# Edits to a nanobody against archease

The target is protein archease from Candidatus Thermoplasmatota.

Target sequence: MDYRLFEHTADIGVEAYGSTIEEAFENAAKGMFSIITNGSRIEPKEKRVINLAIDSDEEQVLVDWLSELLYINDVEGLVFGDFKVSIGKEFTGEAWGEKYDREKHGYGTEIKAVTYHMLQIKRNKKGFKIRVLFDI

Starting nanobody, numbered sequentially along the chain: EVQLVESGGGVVQPGGSLRLSCAASGSLSNAILMYWYRQAAGIERELIATILNGGNTTYVDSVKGRFTISRDNSENTMYLQMNSLRAEDTGLYYCAALINIGGKFKMYWGQGTLVTVSS

Backbone model:
Amino acid sequence: MDYRLFEHTADIGVEAYGSTIEEAFENAAKGMFSIITNGSRIEPKEKRVINLAIDSDEEQVLVDWLSELLYINDVEGLVFGDFKVSIGKEFTGEAWGEKYDREKHGYGTEIKAVTYHMLQIKRNKKGFKIRVLFDI
Amino acid sequence: EVQLVESGGGVVQPGGSLRLSCAASGSLSNAILMYWYRQAAGIERELIATILNGGNTTYVDSVKGRFTISRDNSENTMYLQMNSLRAEDTGLYYCAALINIGGKFKMYWGQGTLVTVSS
């Protein structure tokens, strides 16, 4: 199970899961773009690489990861559906997607920002759970 | 307002099969994700399968390879094909959909259909 979506008042969020923190970050990004594309299929035609400095605060790295993807979406018109995250001395995120196409991807929802409201990363026996709320 | 109605539950022997349906009273074209949940007695409701509007699916490990989720937006219906049923699969099965109506998201739930796996 990769993620589910949830509503909160006028906004929408992602609850993402992973056996590793990297998988949870990947699945949070999948959930975010499912909102933007109304759940449509996204073909891996173009690749972008995101490098981030790692601070000790995992929540800030998560916000930076998702916010950088939103920035690329806003500036380049790309939507992403496949991801690979590596967390070591540095954070590296790879994203594969394509140009947004209204006929293919339908009418989705613009995400204005990743918020810190209700933001959490939890570890349990099954792995990691992320909750993140988006400003729409 | 969209209503979801499950059907197809019943009593079946271990190793048997059932197909659940979830009929929507309105269009599913703006249902970003649809879900099957199940709830066994004394346990919290468990998400077991998802399907995106574009057709991509995910499953929990306990049902992967045995259950198949599908949706037909032209018929406003989602399905769950359950094969190789086990006693542990007994429970109340709910469908749910997250639907975008005019830029607002709302989760819609069915009332559930009972599946009993017993010899």
């Amino acid at each position: 199970m990769d993620y589910r979506l949830f509503e909160h008042t006028a906004d929408i969020g992602v609850e993402a899961y992973g056996s590793t923190i990297e998988e949870a970050f990947e699945n949070a990004a999948k959930g975010m773009f499912s909102i933007i594309t109304n759940g449509s299929r996204i073909e891996p035609k173009e690749k972008r690489v995101i490098n981030l400095a790692i601070d000790s605060d995992e929540e800030q790295v998560l916000v930076d990861w998702l916010s950088e993807l939103l920035y690329i979406n806003d500036v380049e018109g790309l939507v992403f559906g496949d991801f690979k995250v590596s967390i070591g001395k540095e954070f590296t995120g790879e994203a594969w997607g394509e140009k947004y196409d209204r006929e293919k991807h339908g009418y989705g929802t613009e995400i204005k920002a990743v918020t810190y409201h209700m933001l959490q990363i939890k570890r349990n026996k099954k792995g990691f759970k992320i909750r993140v709320l988006f400003d729409i | 307002e969209v209503q979801l109605v499950e059907s197809g539950g019943g009593v079946v022997q271990p190793g048997g099969s059932l197909r659940l349906s979830c009929a929507a009273s309105g269009s599913l074209s703006n249902a970003i994700l649809m879900y099957w949940y199940r709830q066994a007695a004394g346990i919290e409701r468990e998400l077991i399968a998802t399907i995106l509007n574009g057709g991509n699916t995910t499953y929990v490990d306990s049902v992967k390879g045995r259950f198949t989720i599908s949706r037909d937006n032209s018929e406003n219906t989602m399905y769950l094909q359950m094969n190789s049923l086990r006693a542990e699969d007994t429970g109340l099965y709910y469908c749910a959909a997250l639907i975008n109506i005019g830029g607002k998201f709302k989760m819609y739930w069915g009332q559930g259909t009972l599946v009993t796996v017993s010899s």

All structures and binding effects described here are computed predictions, not measurements.

## Step 1: G54Q

G54Q presumably makes the nanobody a far poorer binder than the starting design. In CDR2, the backbone of G54 hydrogen-bonds to target R41 and to the backbone of target G39. The variant cannot be placed reliably on the target. Glycine permits close approaches and unusual backbone angles, either of which glutamine may prevent.

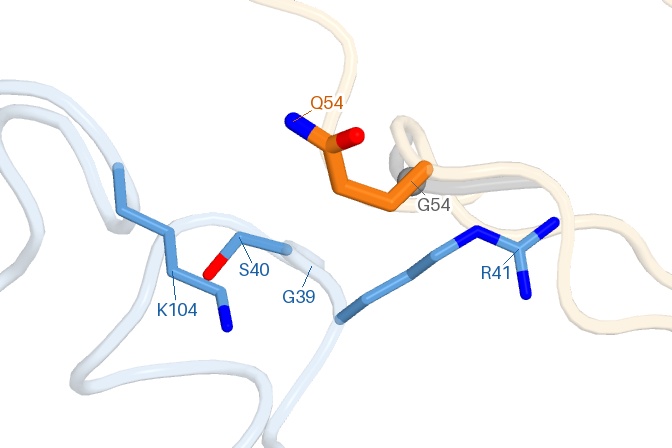
G54Q laid onto the earlier pose near target G39, S40 and R41, with the old residue gray, the new one orange and target residues blue. Throughout, dashed lines are the polar contacts of just the one model drawn; the description keeps to bonds found in a majority of the models.

## Step 2: M107L

The M107L variant is likely to bind far less avidly than the working design, still the starting sequence. M107, in CDR3, hydrogen-bonds through its backbone to target E7. Leucine could make the same bond, so this contact does not explain why the variant lacks a credible binding mode.

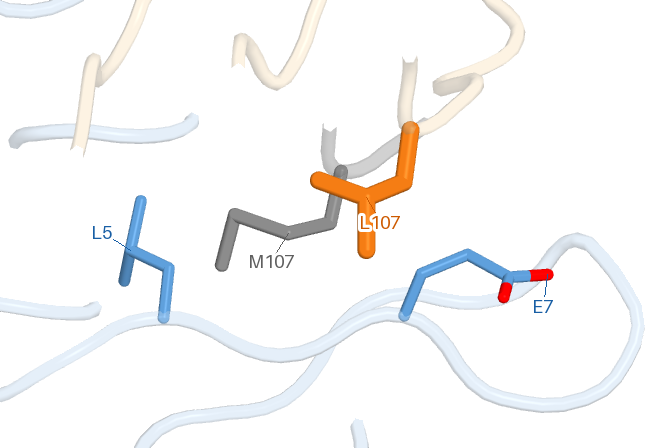
M107L beside target L5 and E7.

## Step 3: K106R

With K106R, affinity will probably fall sharply. This neighboring CDR3 residue also bonds to target E7 through its backbone. Arginine preserves the positive charge, yet the modelled complex becomes uncertain, suggesting that charge alone is not enough here.

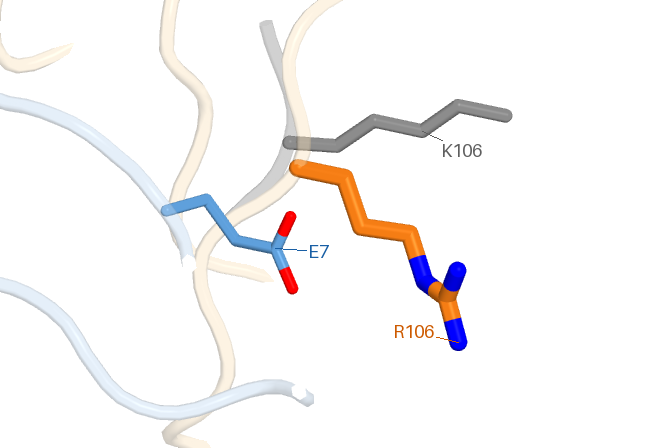
K106R beside target E7.

## Step 4: Y59M

The Y59M variant's predicted grip on the target is tighter than before, and it becomes the working design. Y59, in CDR2, shares a backbone-to-backbone hydrogen bond with target M1, whereas M59 only grazes that residue. The bond appears dispensable, but the contacts do not account for the gain.

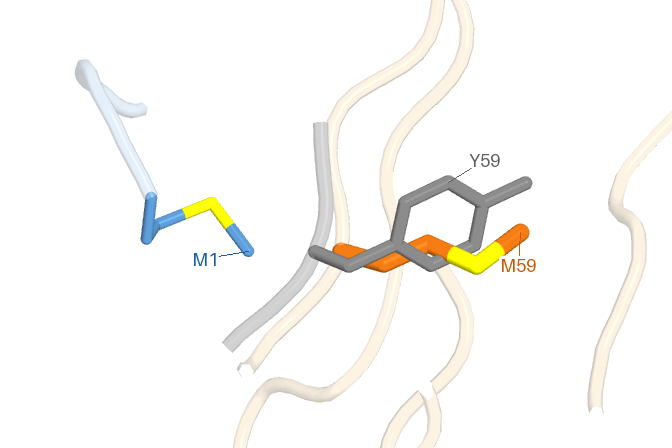
Y59M beside target M1.

## Step 5: L33W

Against the working design, the L33W variant is predicted to bind much more weakly. L33, in CDR1, rests against target Y3 and L5, a hydrophobic pair well suited to leucine. Tryptophan yields no dependable pose, perhaps because its large indole ring cannot fit against this strand.

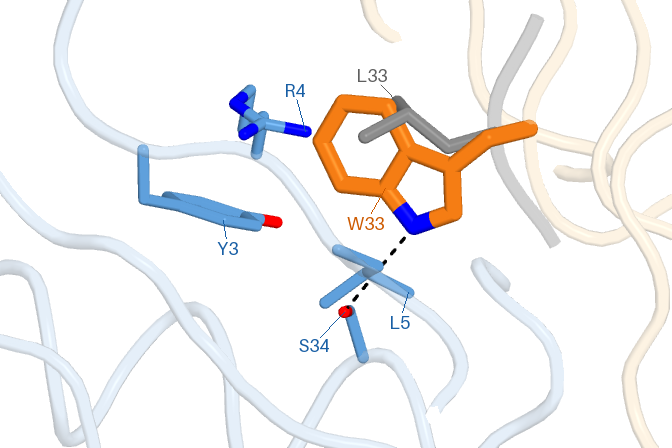
L33W among target Y3, R4, L5 and S34.

## Step 6: G54Q in the Y59M background

G54Q presumably leaves the binder far inferior to the working design here too. Glycine's backbone bonds to target G39 and R41 are still present before the edit, and no reliable arrangement emerges after it. The repeat supports the inference that this turn depends on glycine's size or flexibility.

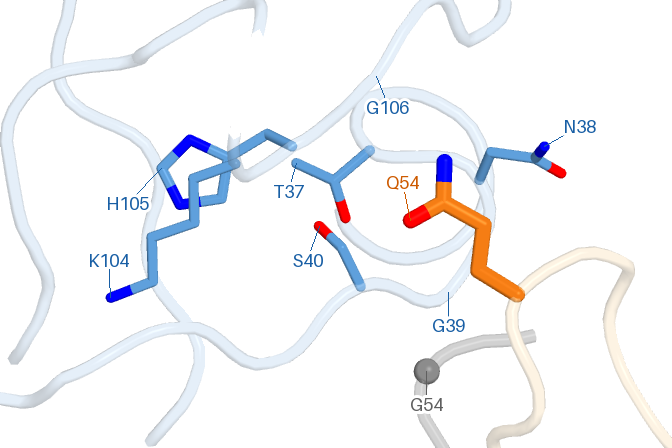
G54Q near target T37, N38, G39 and S40.

## Step 7: L52H

The L52H variant is expected to bind much less avidly than the working design. L52, in CDR2, lies against target G39. Histidine keeps that contact, reaches target S34 and hydrogen-bonds to target Y3, while nearby CDR2 residues gain contacts with target N38 and G39.

Meanwhile, in CDR1, S29 loses its bond to target N38, I32 leaves target S34, and L33 leaves target Y3. The polar ring may reseat CDR2 at the expense of CDR1, so new hydrogen bonds need not mean a better interface.

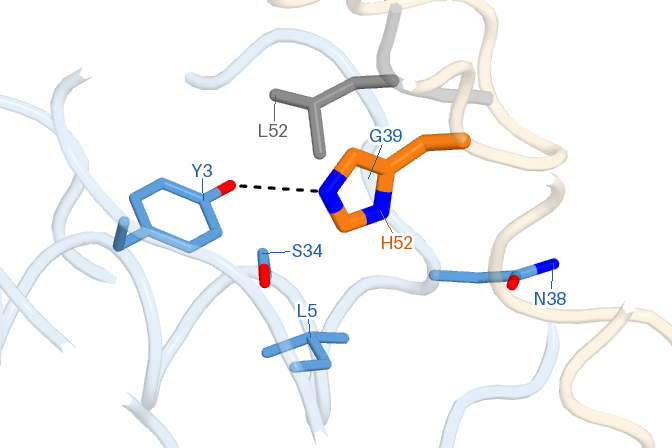
L52H among target Y3, L5, S34, N38 and G39.

## Step 8: I32V

With I32V, affinity will probably increase, and the edit joins Y59M in the working design. I32, in CDR1, touches target L5, S34 and N38. Valine, one carbon smaller, gives up the S34 contact, while binder N30 gains a hydrogen bond to target N38 and binder F105 reaches target I35. The shorter branched side chain may let neighboring residues settle closer.

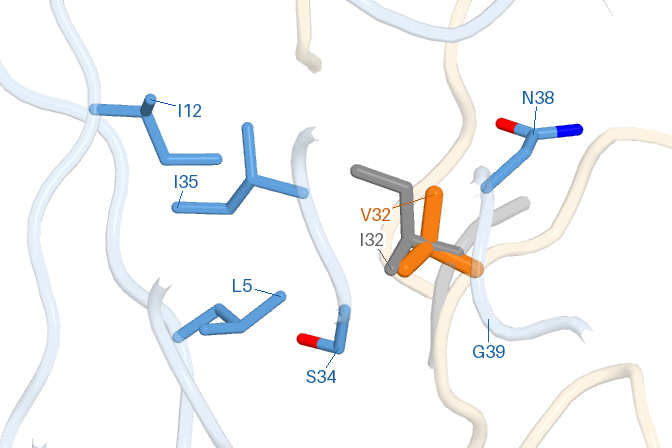
I32V among target L5, S34, I35 and N38.

## Step 9: F105L

The F105L variant's modelled grip is far looser than that of the working design. F105, in CDR3, nestles among target I12, I35, T109 and I136. With leucine, the binder has no convincing placement. This largely nonpolar patch seems to need the reach and flat surface of the ring as well as its hydrophobicity.

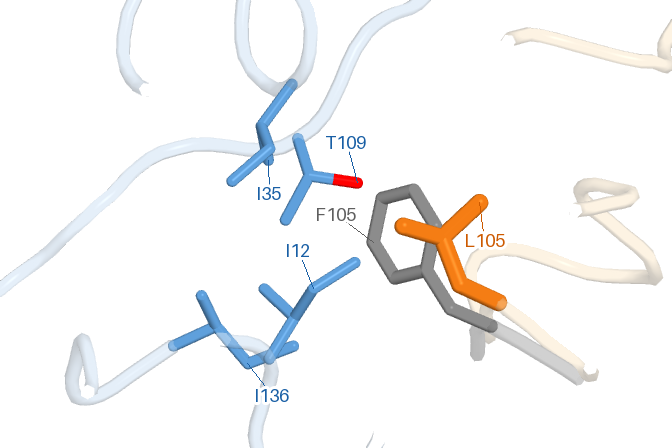
F105L laid onto the earlier pose among target I12, I35, T109 and I136.

## Step 10: N53Q

Compared with the working design, the N53Q variant is computed to bind far more weakly. N53, in CDR2, hydrogen-bonds to the backbone of target N38 and lies against target G39. Glutamine retains the amide but gives no trustworthy pose, possibly because its extra methylene carries that group past its partner.

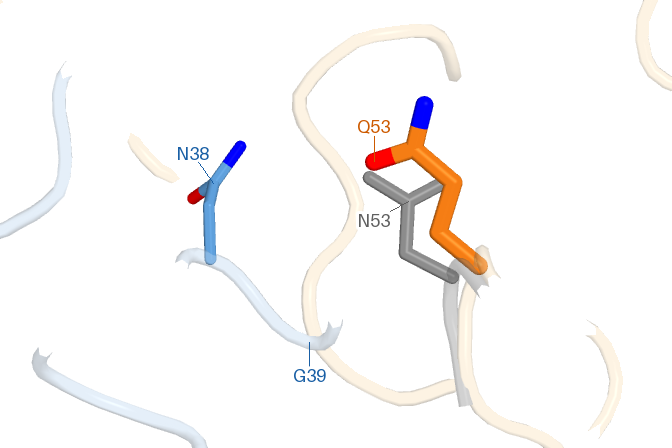
N53Q laid onto the earlier pose beside target N38 and G39.

## Step 11: L33W in the I32V+Y59M background

L33W presumably makes this working design a much poorer binder as well. L33 now leans on target Y3 alone, and tryptophan again leaves the complex unresolved. Shortening the adjacent binder residue apparently does not make room for an indole.

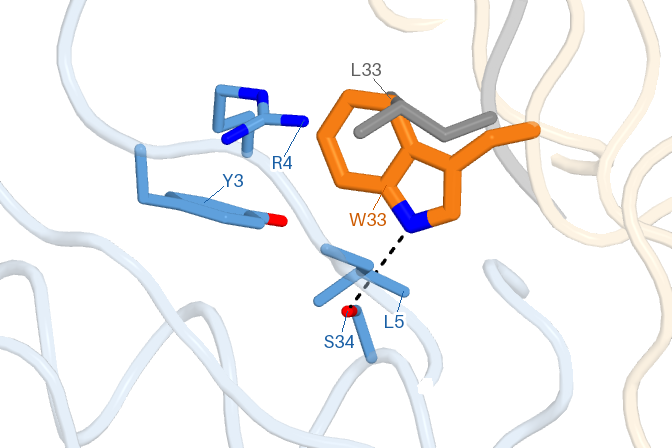
L33W with target Y3, R4, L5 and S34.

## Step 12: V32Y

The V32Y variant is likely to bind far less tightly than the working design. V32 fits against target L5 and N38, whereas the tyrosine variant finds no clear seat. Since valine also outperforms isoleucine, limited space plausibly explains the results for all three residues.

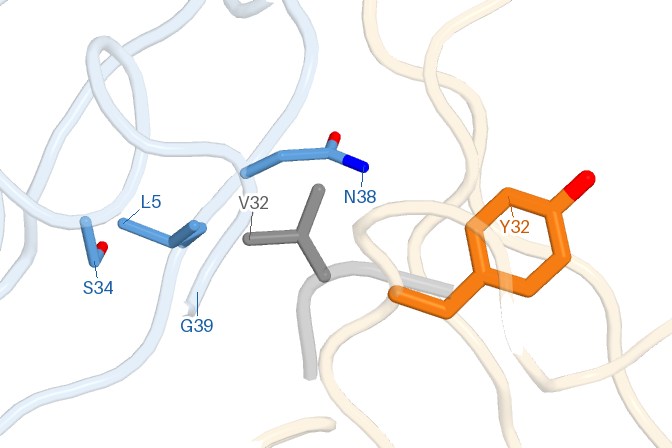
V32Y laid onto the earlier pose near target L5, S34, N38 and G39.

## Step 13: S29Q

With S29Q, affinity will probably stay about the same, and the edit is not kept. By now S29, in CDR1, only brushes target N38, and glutamine makes no lasting contact. The position seems peripheral enough to tolerate a longer polar side chain without benefiting from it.

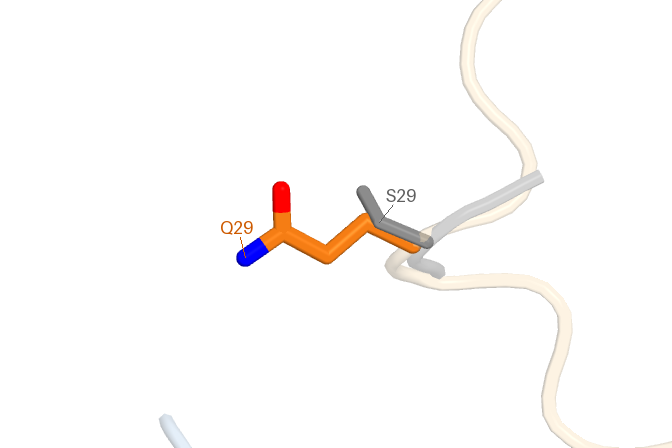
S29Q, with no target residue close enough to be drawn.

## Step 14: L52Y

The L52Y variant's predicted hold on the target is much looser than before. Leucine sits against target G39, which has no side chain and allows a close approach. Tyrosine gives no well-defined complex. Together with L52H, this suggests that a rigid, polar aromatic side chain suits the spot poorly.

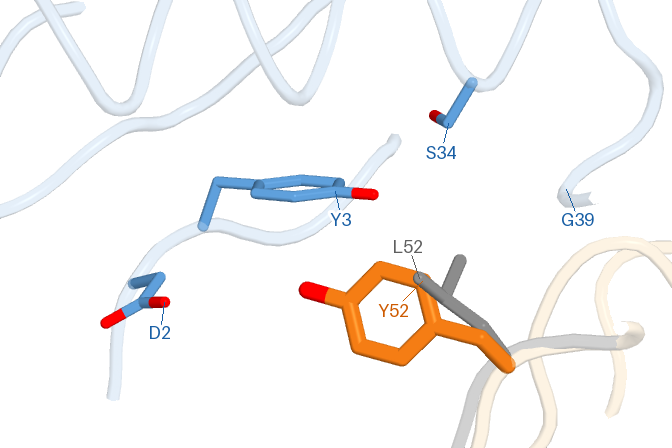
L52Y near target D2, Y3, S34 and G39.

## Step 15: G55W

Relative to the working design, the G55W variant is expected to bind far more weakly. G55, in CDR2, makes only glancing contact with target R41, and the variant's position on the target is uncertain. So slight a contact explains little; tryptophan may instead distort the turn that presents binder N53, G54 and N56.

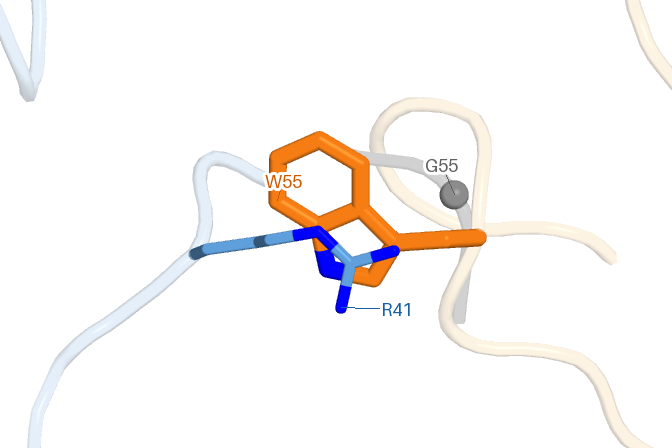
G55W laid onto the earlier pose beside target R41.

## Step 16: T58D

T58D presumably makes the binder superior to the working design, and it is kept. T58, in CDR2, touches target M1 and D2. Aspartate stays against M1 and adds a hydrogen bond to the backbone of D2, while binder L33 regains contact with target L5. These gains may outweigh the repulsion from placing a negative charge close to that of target D2.

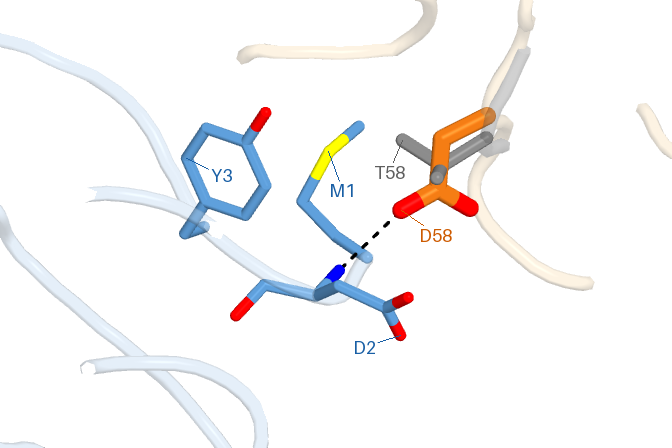
T58D beside target M1, D2 and Y3.

## Final design: I32V+T58D+Y59M

The best design carries I32V+T58D+Y59M. It is predicted to bind far better than the starting nanobody, and its interface is modelled with confidence.

Final sequence: EVQLVESGGGVVQPGGSLRLSCAASGSLSNAVLMYWYRQAAGIERELIATILNGGNTDMVDSVKGRFTISRDNSENTMYLQMNSLRAEDTGLYYCAALINIGGKFKMYWGQGTLVTVSS

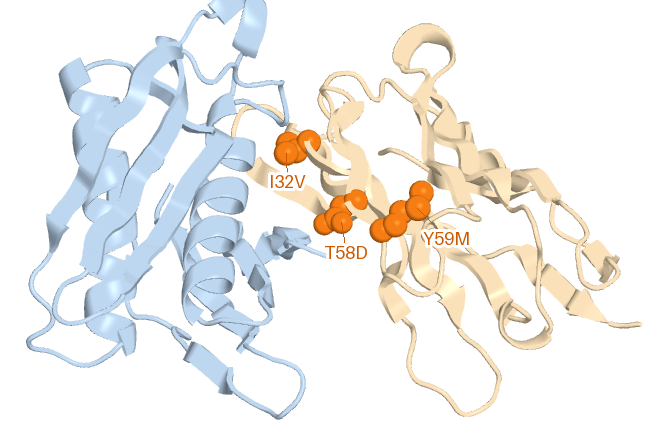
The final complex, with the target pale blue, the binder pale orange and side chains that differ from the start as orange spheres.

## What the target wants from a binder

Along the target's N-terminal segment, the predictions favor hydrophobic packing combined with hydrogen bonds involving backbone. Binder L33 and L98 meet target L5, and binder L47, T50 and V60 gather at target M1. Binder Y35 and D58 bond to the backbone of target L5 and D2, respectively, and the backbone of binder M107 bonds to target E7. Of these binder positions, only 33, 58 and 107 are tested by edits.

At the target's N38–R41 loop, the predictions favor compact binder residues: valine at 32, leucine at 52, the short amide of asparagine at 53, and glycines at 54 and 55. At the isoleucine-rich patch, they favor the aromatic ring of binder F105. Binder M59, K106 and M107 are also preferred to the alternatives tried, for reasons the contacts leave open.

The predictions argue against bulky or aromatic replacements at binder positions 32, 33, 52 and 55, glutamine at 53 or 54, and leucine at 105. Even conservative swaps at 106 and 107 appear costly.